# A minibinder against a WYL domain-containing protein

The target is a WYL domain-containing protein from Bacillaceae.

Target sequence: MAIWLIPNGHYNVDKQFAFRRNGDFYEVEPYALIWQNDFYYLIGRFVPENTIRHYRIDRMRSIEVTENKFRRASIDLKAYVDKTFNMFSGEDMLVKIEFDIGLLNAVYDRFGMEADIRHAEEDRILLTTKAKVSAGLIGWILTWGSKAKIVAPRELVDMVRDEARRLADLYTQ

Starting binder sequence: MTIKEFLLKNGLSEERANVIVEIFKKNPKLAQPAFYMLSREIMSDEEYDKAAKEFKKVIKEEQQ

The predicted pose of the binder on its target:
């Protein structure tokens, strides 16, 4: 199960990181390590532009802790994370998704072996779970194309329908 | 010595040690920065520098 880290009180950093990207080194004051949508992100202040940025950790080539120290600025990191990574803030929603039975293992891999999965007709399974709707969840569902059908909540159904319509439009002209 | 054993020996909670282990599994290059970020409340600069050198060896052994 993925661990969600918010840096509030969990660690105390005072040294900058250096990254190599496109041949250049960038100095960043690290604020948080977070797990979102199957990726780890570093959230930090990009020193040259004095802006908060997030960096996918798997795309970093060269990372080191420098001797350059900083005082951490007062920043509402929860607000930044919510705005950047969560499209639906608030309470968990009841999510129901039908899958082709051939996807049973993938569903267990994503949601755990204790997931509420029931058999449905015509070689289909129904997952019922409480989850926050996110870009990562939507992306993972779309991976399966027509083999996954969202039943609830209506907001998620509408989002996936609208994206499917845009995809169809892209390929019809 | 495993990465988790090293981390617990150096005073990290099981929760934080598990986080670093999971990060290492996803991208071994990030284990060292994650150790820095999650150890600073319990180590002085000198203690961290020494532990960090030892951690590099532990990471290398685990990758073999």
């Amino acid at each position: 199960m993925a661990i969600w880290l918010i840096p509030n009180g969990h660690y105390n950093v005072d040294k900058q990181f250096a990254f190599r990207r496109n041949g250049d080194f960038y100095e960043v004051e690290p604020y948080a390590l977070i797990w979102q949508n199957d990726f780890y992100y570093l959230i930090g202040r990009f020193v040259p532009e004095n802006t908060i940025r997030h960096y996918r950790i798997d795309r970093m080539r060269s990372i080191e802790v420098t001797e350059n120290k900083f005082r951490r600025a007062s920043i509402d990191l929860k607000a930044y994370v919510d705005k950047t990574f969560n499209m639906f803030s608030g309470e968990d929603m009841l999510v129901k998704i039908e899958f082709d039975i051939g996807l049973l293992n993938a569903v267990y891999d994503r949601f755990g072996m204790e997931a509420d999965i029931r058999h449905a007709e015509e070689d289909r399974i129904l997952l019922t779970t409480k989850a926050k709707v996110s870009a990562g969840l939507i992306g993972w569902i779309l991976t399966w194309g027509s083999k996954a059908k969202i039943v609830a909540p209506r907001e998620l159904v509408d989002m996936v329908r609208d994206e499917a319509r845009r995809l169809a439009d892209l390929y019809t002209q | 010595m495993t990465i988790k054993e090293f981390l617990l020996k150096n005073g990290l909670s099981e929760e934080r040690a598990n986080v670093i282990v999971e990060i290492f599994k996803k991208n071994p290059k990030l284990a060292q920065p994650a150790f820095y970020m999650l150890s600073r409340e319990i180590m002085s600069d000198e203690e961290y520098d020494k532990a960090a050198k030892e951690f590099k060896k532990v990471i290398k052994e685990e990758q073999q």

All structures and changes in binding described here are computed predictions rather than laboratory measurements.

## Helix 3 and its neighbors

Step 1 is L30A+P33L+D45N. Binder Leu30 rests on target Ile57 and Ile63, binder Pro33 on target Phe17 and Ile63, and binder Asp45 pairs with target Lys69 while sitting near target Asp14. The combination is predicted to be strongly beneficial and becomes the parent sequence. The binder shifts: its Ala30 only grazes the isoleucines, its Leu33 adds target Met60, and its Asn45 brushes target Val13. Better hydrophobic packing and relief of repulsion from Asp14 may both contribute.

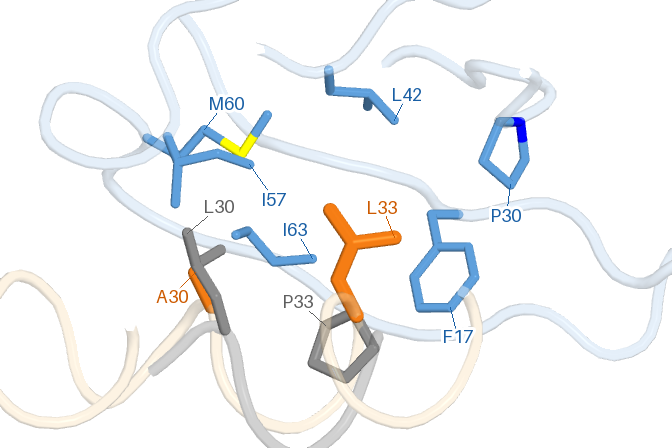
P33L and L30A near target Phe17, Ile57, Met60 and Ile63, with old side chains gray, new ones orange and target residues blue. Throughout, dashed lines are the polar contacts of just the one model drawn; the text goes by what most predictions agree on, which may be fewer bonds.

Step 2 is E22D+F35L. Glu22, in the binder's helix 2, hydrogen-bonds to target Tyr40, while binder Phe35 has no lasting contact. This pair is expected to enhance affinity, and both mutations are kept. Binder Asp22 retains the hydrogen bond and also lies against Tyr40, as binder Lys26 now does. The shorter acid may fit more snugly, though binder Leu35, still out of contact, could act indirectly.

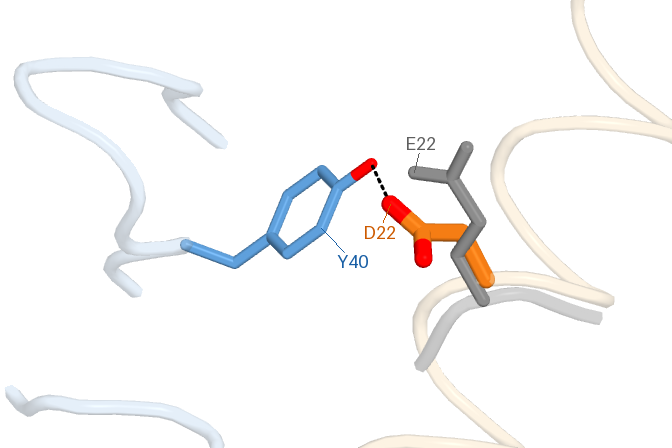
E22D beside target Tyr40.

Step 3 tries E15Q+N27E+L38F. Binder Glu15 skims target Trp4, binder Asn27 hydrogen-bonds to the backbone of target Ile57 and Met60, and binder Leu38 contacts target Trp4 and Leu33. The result is computed to be highly unfavorable, so the parent sequence stands. The binder docks differently, with its Gln15 at target Trp35 and Asp38, its Glu27 at target Arg61 and Ser62, and its Phe38 hardly engaged. Glutamate cannot donate hydrogen bonds as asparagine does, which may remove an anchor.

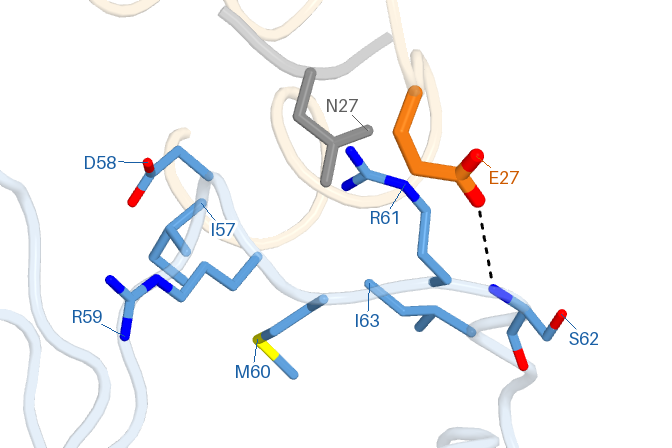
N27E beside the target segment from Ile57 to Ile63.

Step 4 introduces R16K+K29S+M37V. Binder Arg16 lightly touches target Trp4, and binder Lys29 is similarly loose at target Arg61 and Ile63. Binder Met37 spreads across target Ile6, Pro30, Ala32, Leu33 and Leu42. These mutations are predicted to be beneficial and join the parent sequence. Binder Lys16 settles on Trp4, while binder Ser29 stays peripheral. Binder Val37 keeps Ile6, Ala32 and Leu33, and binder Leu33 and Tyr36 now reach Pro30. The compact valine perhaps lets its neighbors seat more closely.

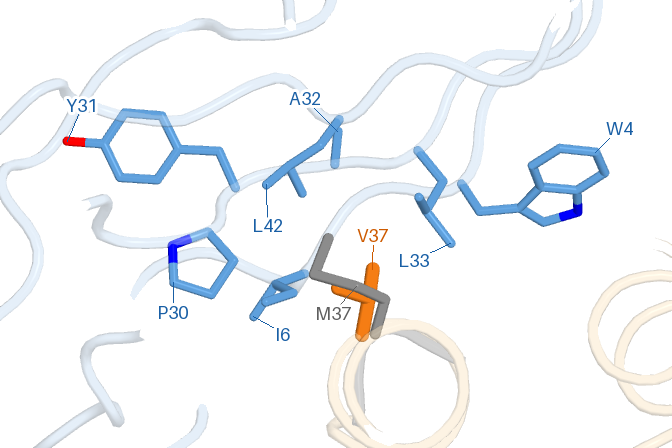
M37V near target Ile6, Pro30, Ala32, Leu33 and Leu42.

## From helix 3 to helix 4

Step 5 is L38N+D49E. Binder Leu38 lies against target Trp4 and Leu33, and Asp49, in the binder's helix 4, forms a salt bridge with target Lys15. The pair is expected to reduce affinity and is dropped. Binder Glu49 preserves the bridge, but binder Asn38 leaves Trp4 and scarcely reaches Leu33. A small polar amide on a hydrophobic patch is the likelier cause.

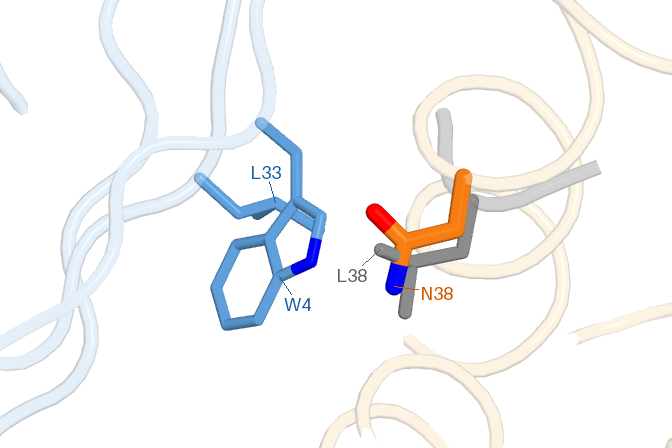
L38N beside target Trp4 and Leu33.

Step 6 combines L33V+V37L+S44T. Binder Leu33 sits among target Phe17, Pro30, Leu42 and Ile63, and binder Val37 meets target Ile6, Ala32 and Leu33. Binder Ser44 makes a backbone hydrogen bond to target Tyr11. The variant is predicted to be strongly deleterious and is discarded. Binder Val33 falls short of Leu42, binder Leu37 extends to target Pro30 and Tyr31, and binder Thr44 loses the bond. The altered packing and the detached loop could each be costly.

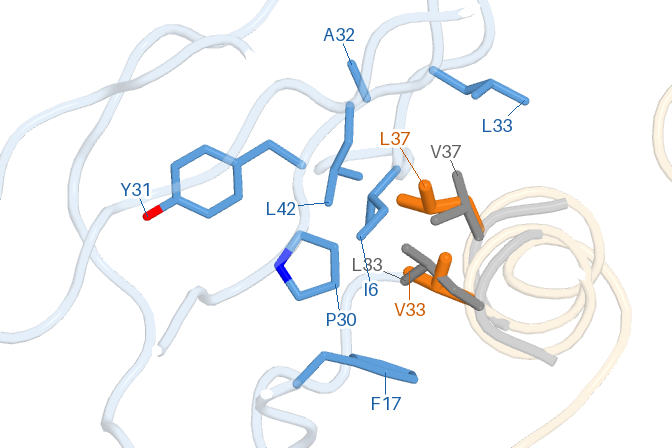
V37L and L33V near target Phe17, Pro30, Ala32 and Leu42.

In step 7, A34G+I42V+D49F, binder Ala34 and Ile42 start out just grazing target Leu33 and Tyr11, respectively, and binder Asp49 pairs with target Lys15. The change is computed to be unfavorable and is not kept. Binder Gly34 and Val42 make no stable contact, and binder Phe49 leans on Lys15 without a charge to offer. The missing salt bridge may matter, as may glycine's tendency to loosen a helix.

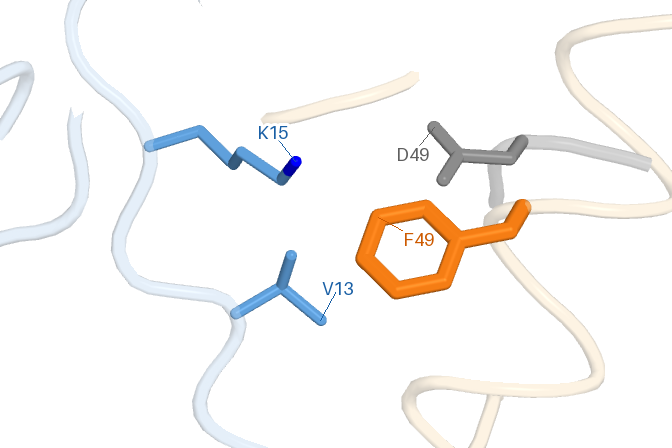
D49F beside target Val13 and Lys15.

## Around target Trp4, Asp14 and Lys15

Step 8 is E15M+Y36R. Binder Glu15 brushes target Trp4. Binder Tyr36 covers target Ile6, Lys15, Phe17 and Pro30 and hydrogen-bonds to the Lys15 backbone. These mutations are predicted to be deleterious, leaving the parent sequence unchanged. Binder Met15 only skims target Leu5. Binder Arg36 gains a salt bridge with target Asp14 but keeps only Phe17 of the earlier partners. An exposed charge pair probably cannot repay the loss of a well-seated ring.

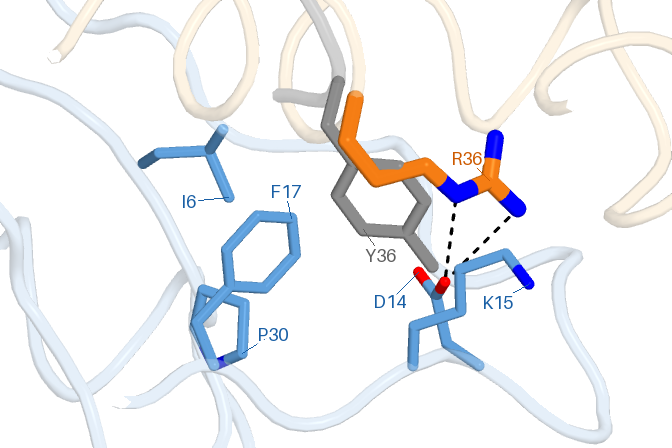
Y36R near target Ile6, Asp14, Lys15, Phe17 and Pro30.

Step 9 tests K16M+N45M. Binder Lys16 rests on target Trp4, while binder Asn45 hydrogen-bonds to the backbone of target Val13 and touches target Lys15. Affinity is expected to fall, and neither mutation is retained. Binder Met16 loses contact, and binder Met45 lies along target Asp14 and Lys15 without the hydrogen bond. This charged edge seems to suit a neutral polar side chain better than a greasy one.

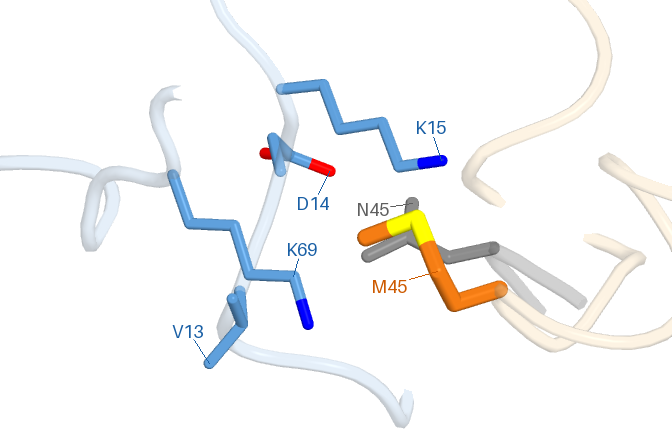
N45M near target Val13, Asp14, Lys15 and Lys69.

## The hydrophobic surface and the loop after helix 3

Step 10 is L33M+L38W+S44V. Binder Leu33 occupies the patch around target Phe17 and Leu42, binder Leu38 spans target Trp4 and Leu33, and binder Ser44 bonds through its backbone to target Tyr11. The set is computed to be highly unfavorable and is dropped. Binder Met33 trades target Pro30 for Ile57 and Met60, and binder Trp38 keeps only Trp4. Binder Met43 and Val44 both lack the earlier bonds to Tyr11. The larger side chains may disturb the seating of helix 3 and the following loop.

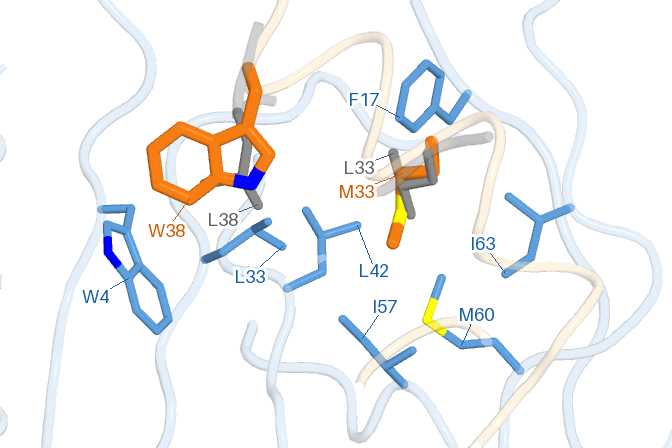
L33M and L38W near target Trp4, Phe17, Leu33, Leu42 and Met60.

Step 11 brings A30M+L38F+E41L. Binder Ala30 lightly touches target Ile57 and Ile63, and binder Leu38 contacts target Trp4 and Leu33. Binder Glu41 lies on target Pro7, with a backbone hydrogen bond to target His10. A large reduction in affinity is expected, so the parent sequence stays. Binder Met30 presses on both isoleucines and target Met60, but binder Phe38 loses Leu33 and binder Leu41 loses the His10 bond. Added bulk may gain contact locally while prying other parts away.

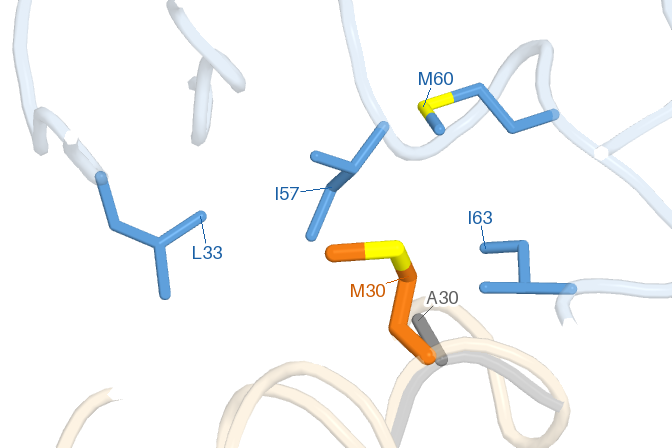
A30M near target Leu33, Ile57, Met60 and Ile63.

Step 12 is E15T+R40E. Binder Glu15 grazes target Trp4. Binder Arg40 contacts target Ile6 and Tyr11, hydrogen-bonds to the backbone of target Val13 and forms a salt bridge with target Asp14. The pair is predicted to be strongly deleterious and is rejected. Binder Thr15 is out of contact, while binder Glu40 turns to target Pro7, Val13 and Arg72. Its new salt bridge with Arg72 apparently cannot replace the arginine's network.

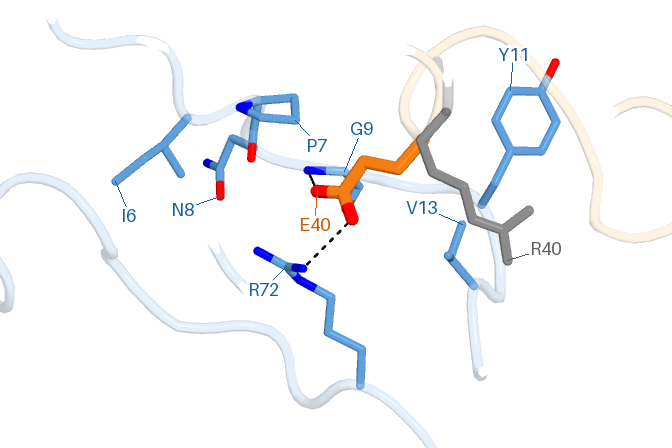
R40E near target Ile6, Pro7, Tyr11, Val13 and Arg72.

## Helices 2 and 3

Step 13 tries K16Q+V19I+A34V. Binder Lys16 lies on target Trp4, binder Val19 touches target Trp4 and Tyr40, and binder Ala34 just reaches target Leu33. The variant is computed to be unfavorable and is set aside. Binder Ile19 keeps the same partners and binder Val34 rests on Leu33, but binder Gln16 leaves Trp4, as methionine did. Lysine may suit that aromatic ring particularly well, although the extra bulk elsewhere could also hurt.

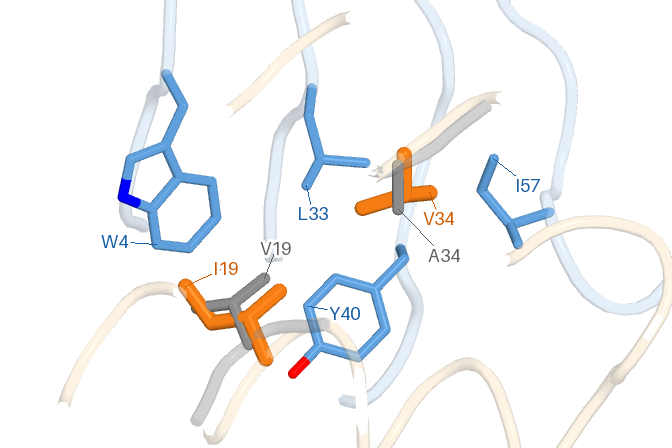
V19I and A34V near target Trp4, Leu33, Tyr40 and Ile57.

Step 14 is D22L+S29Q+L33I. Binder Asp22 hydrogen-bonds to target Tyr40, binder Ser29 skims target Met60 and Ile63, and binder Leu33 contacts target Phe17, Pro30, Leu42 and Ile63. Affinity is expected to drop sharply, and the mutations are discarded. Binder Gln29 bonds to the backbone of target Ser62, but binder Ile33 loses Pro30. Binder Leu22 hardly meets Tyr40, and binder Lys26 leaves it too. Losing the polar hold on that tyrosine plausibly contributes.

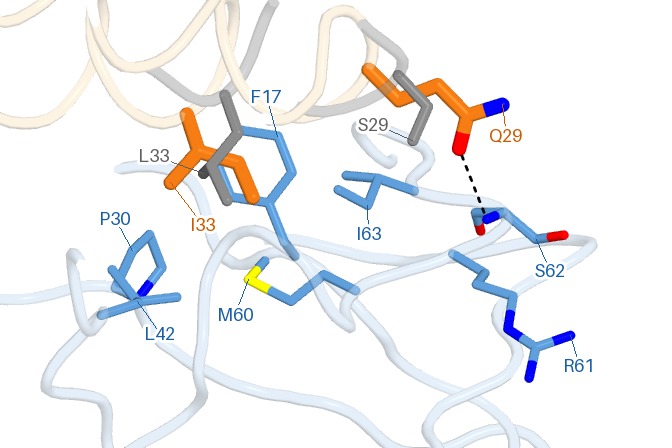
L33I and S29Q near target Phe17, Pro30, Leu42, Ser62 and Ile63.

Step 15 is S29Q+L33P+V37M. Binder Ser29 is loosely placed by target Met60 and Ile63, binder Leu33 sits in the patch around target Phe17, and binder Val37 meets target Ile6, Ala32 and Leu33. The combination is predicted to be neutral, and the parent sequence is retained. Binder Gln29 again bonds to target Ser62. Binder Pro33 moves toward target Glu64 and Val65, while binder Met37 takes over target Pro30 and Leu42. Binder positions 33 and 37 seem to share one surface, with a longer side chain compensating for a shorter one.

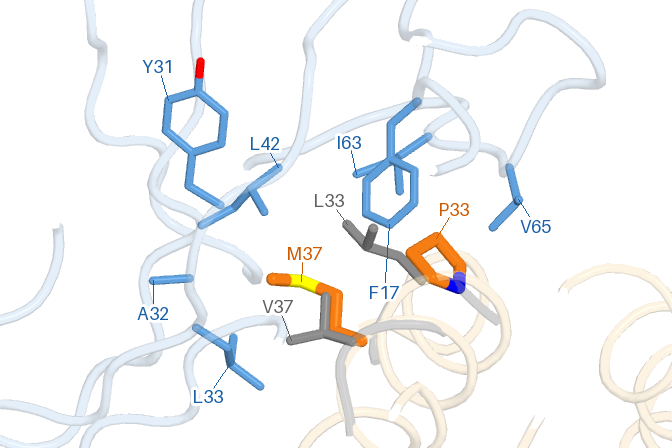
V37M and L33P near target Phe17, Ala32, Leu42, Ile63 and Val65.

Step 16 combines A30M+L33Y+S44Y. Binder Ala30 grazes target Ile57 and Ile63, binder Leu33 lies between target Phe17 and Leu42, and binder Ser44 bonds to target Tyr11. The result is computed to be highly unfavorable and is not kept. No reliable binding arrangement emerges, so contacts cannot explain it. Crowding by the larger side chains is one possibility.

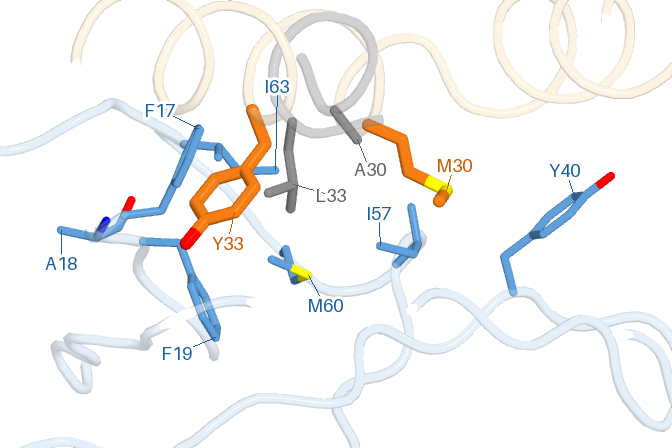
L33Y and A30M, with the variant laid onto the parent's pose, near target Phe17, Ile57, Met60 and Ile63.

Step 17 is L33F+I42K+S44E. Binder Leu33 contacts target Phe17, Pro30, Leu42 and Ile63, while binder Ile42 brushes target Tyr11 and binder Ser44 hydrogen-bonds to it. These mutations are predicted to be strongly deleterious and are dropped. The binder shifts, and its Phe33 loses Pro30. Binder Arg40, Lys42, Met43 and Glu44 all lose hold of Tyr11. Either the rigid ring or the altered loop could be responsible.

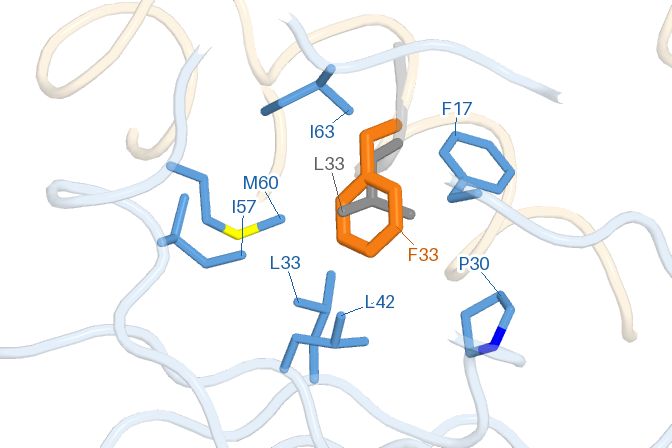
L33F near target Phe17, Pro30, Leu42 and Ile63.

## What the target wants from a binder

The best design carries the mutations of steps 1, 2 and 4, R16K+E22D+K29S+L30A+P33L+F35L+M37V+D45N. It has a confidently modelled interface and is predicted to bind far better than the starting design.

Final binder sequence: MTIKEFLLKNGLSEEKANVIVDIFKKNPSAAQLALYVLSREIMSNEEYDKAAKEFKKVIKEEQQ

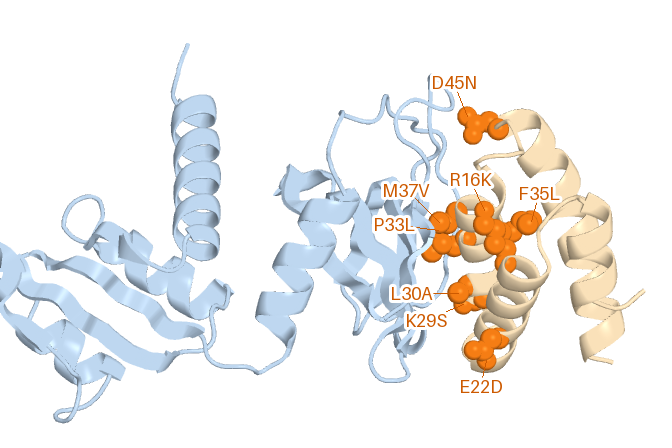
The final complex, with the target pale blue, the binder pale orange and side chains that differ from the start as orange spheres.

Because mutations always came in groups, preferences at single positions are inferences. On the binder's helix 3, the predictions favor moderate aliphatic side chains: Leu33 against target Phe17, Pro30, Leu42 and Ile63, Val37 against target Ile6 and Ala32, and Leu38 against target Trp4 and Leu33. Proline at binder position 33 with methionine at 37 is a comparable alternative. Binder Ala30 and Ala34 appear best left small, and binder Tyr36 supplies both an aromatic surface and a hydrogen bond.

Around this core, the predictions favor specific polar partners. Binder Lys16 covers target Trp4, binder Asp22 holds target Tyr40, and binder Asn27 bonds to the backbone of target Ile57 and Met60. Binder Arg40 and Asp49 complement target Asp14 and Lys15, with neutral binder Asn45 nearby. The backbone of binder Glu41, Met43 and Ser44 fastens the loop to target His10 and Tyr11. Every replacement of that serine fares poorly, though always alongside a change at binder position 33.

The predictions argue against aromatic bulk at binder positions 33 and 38, a polar residue at 38, an acid at 27 or 40, and hydrophobic replacements for the polar residues at 16, 22, 45 and 49.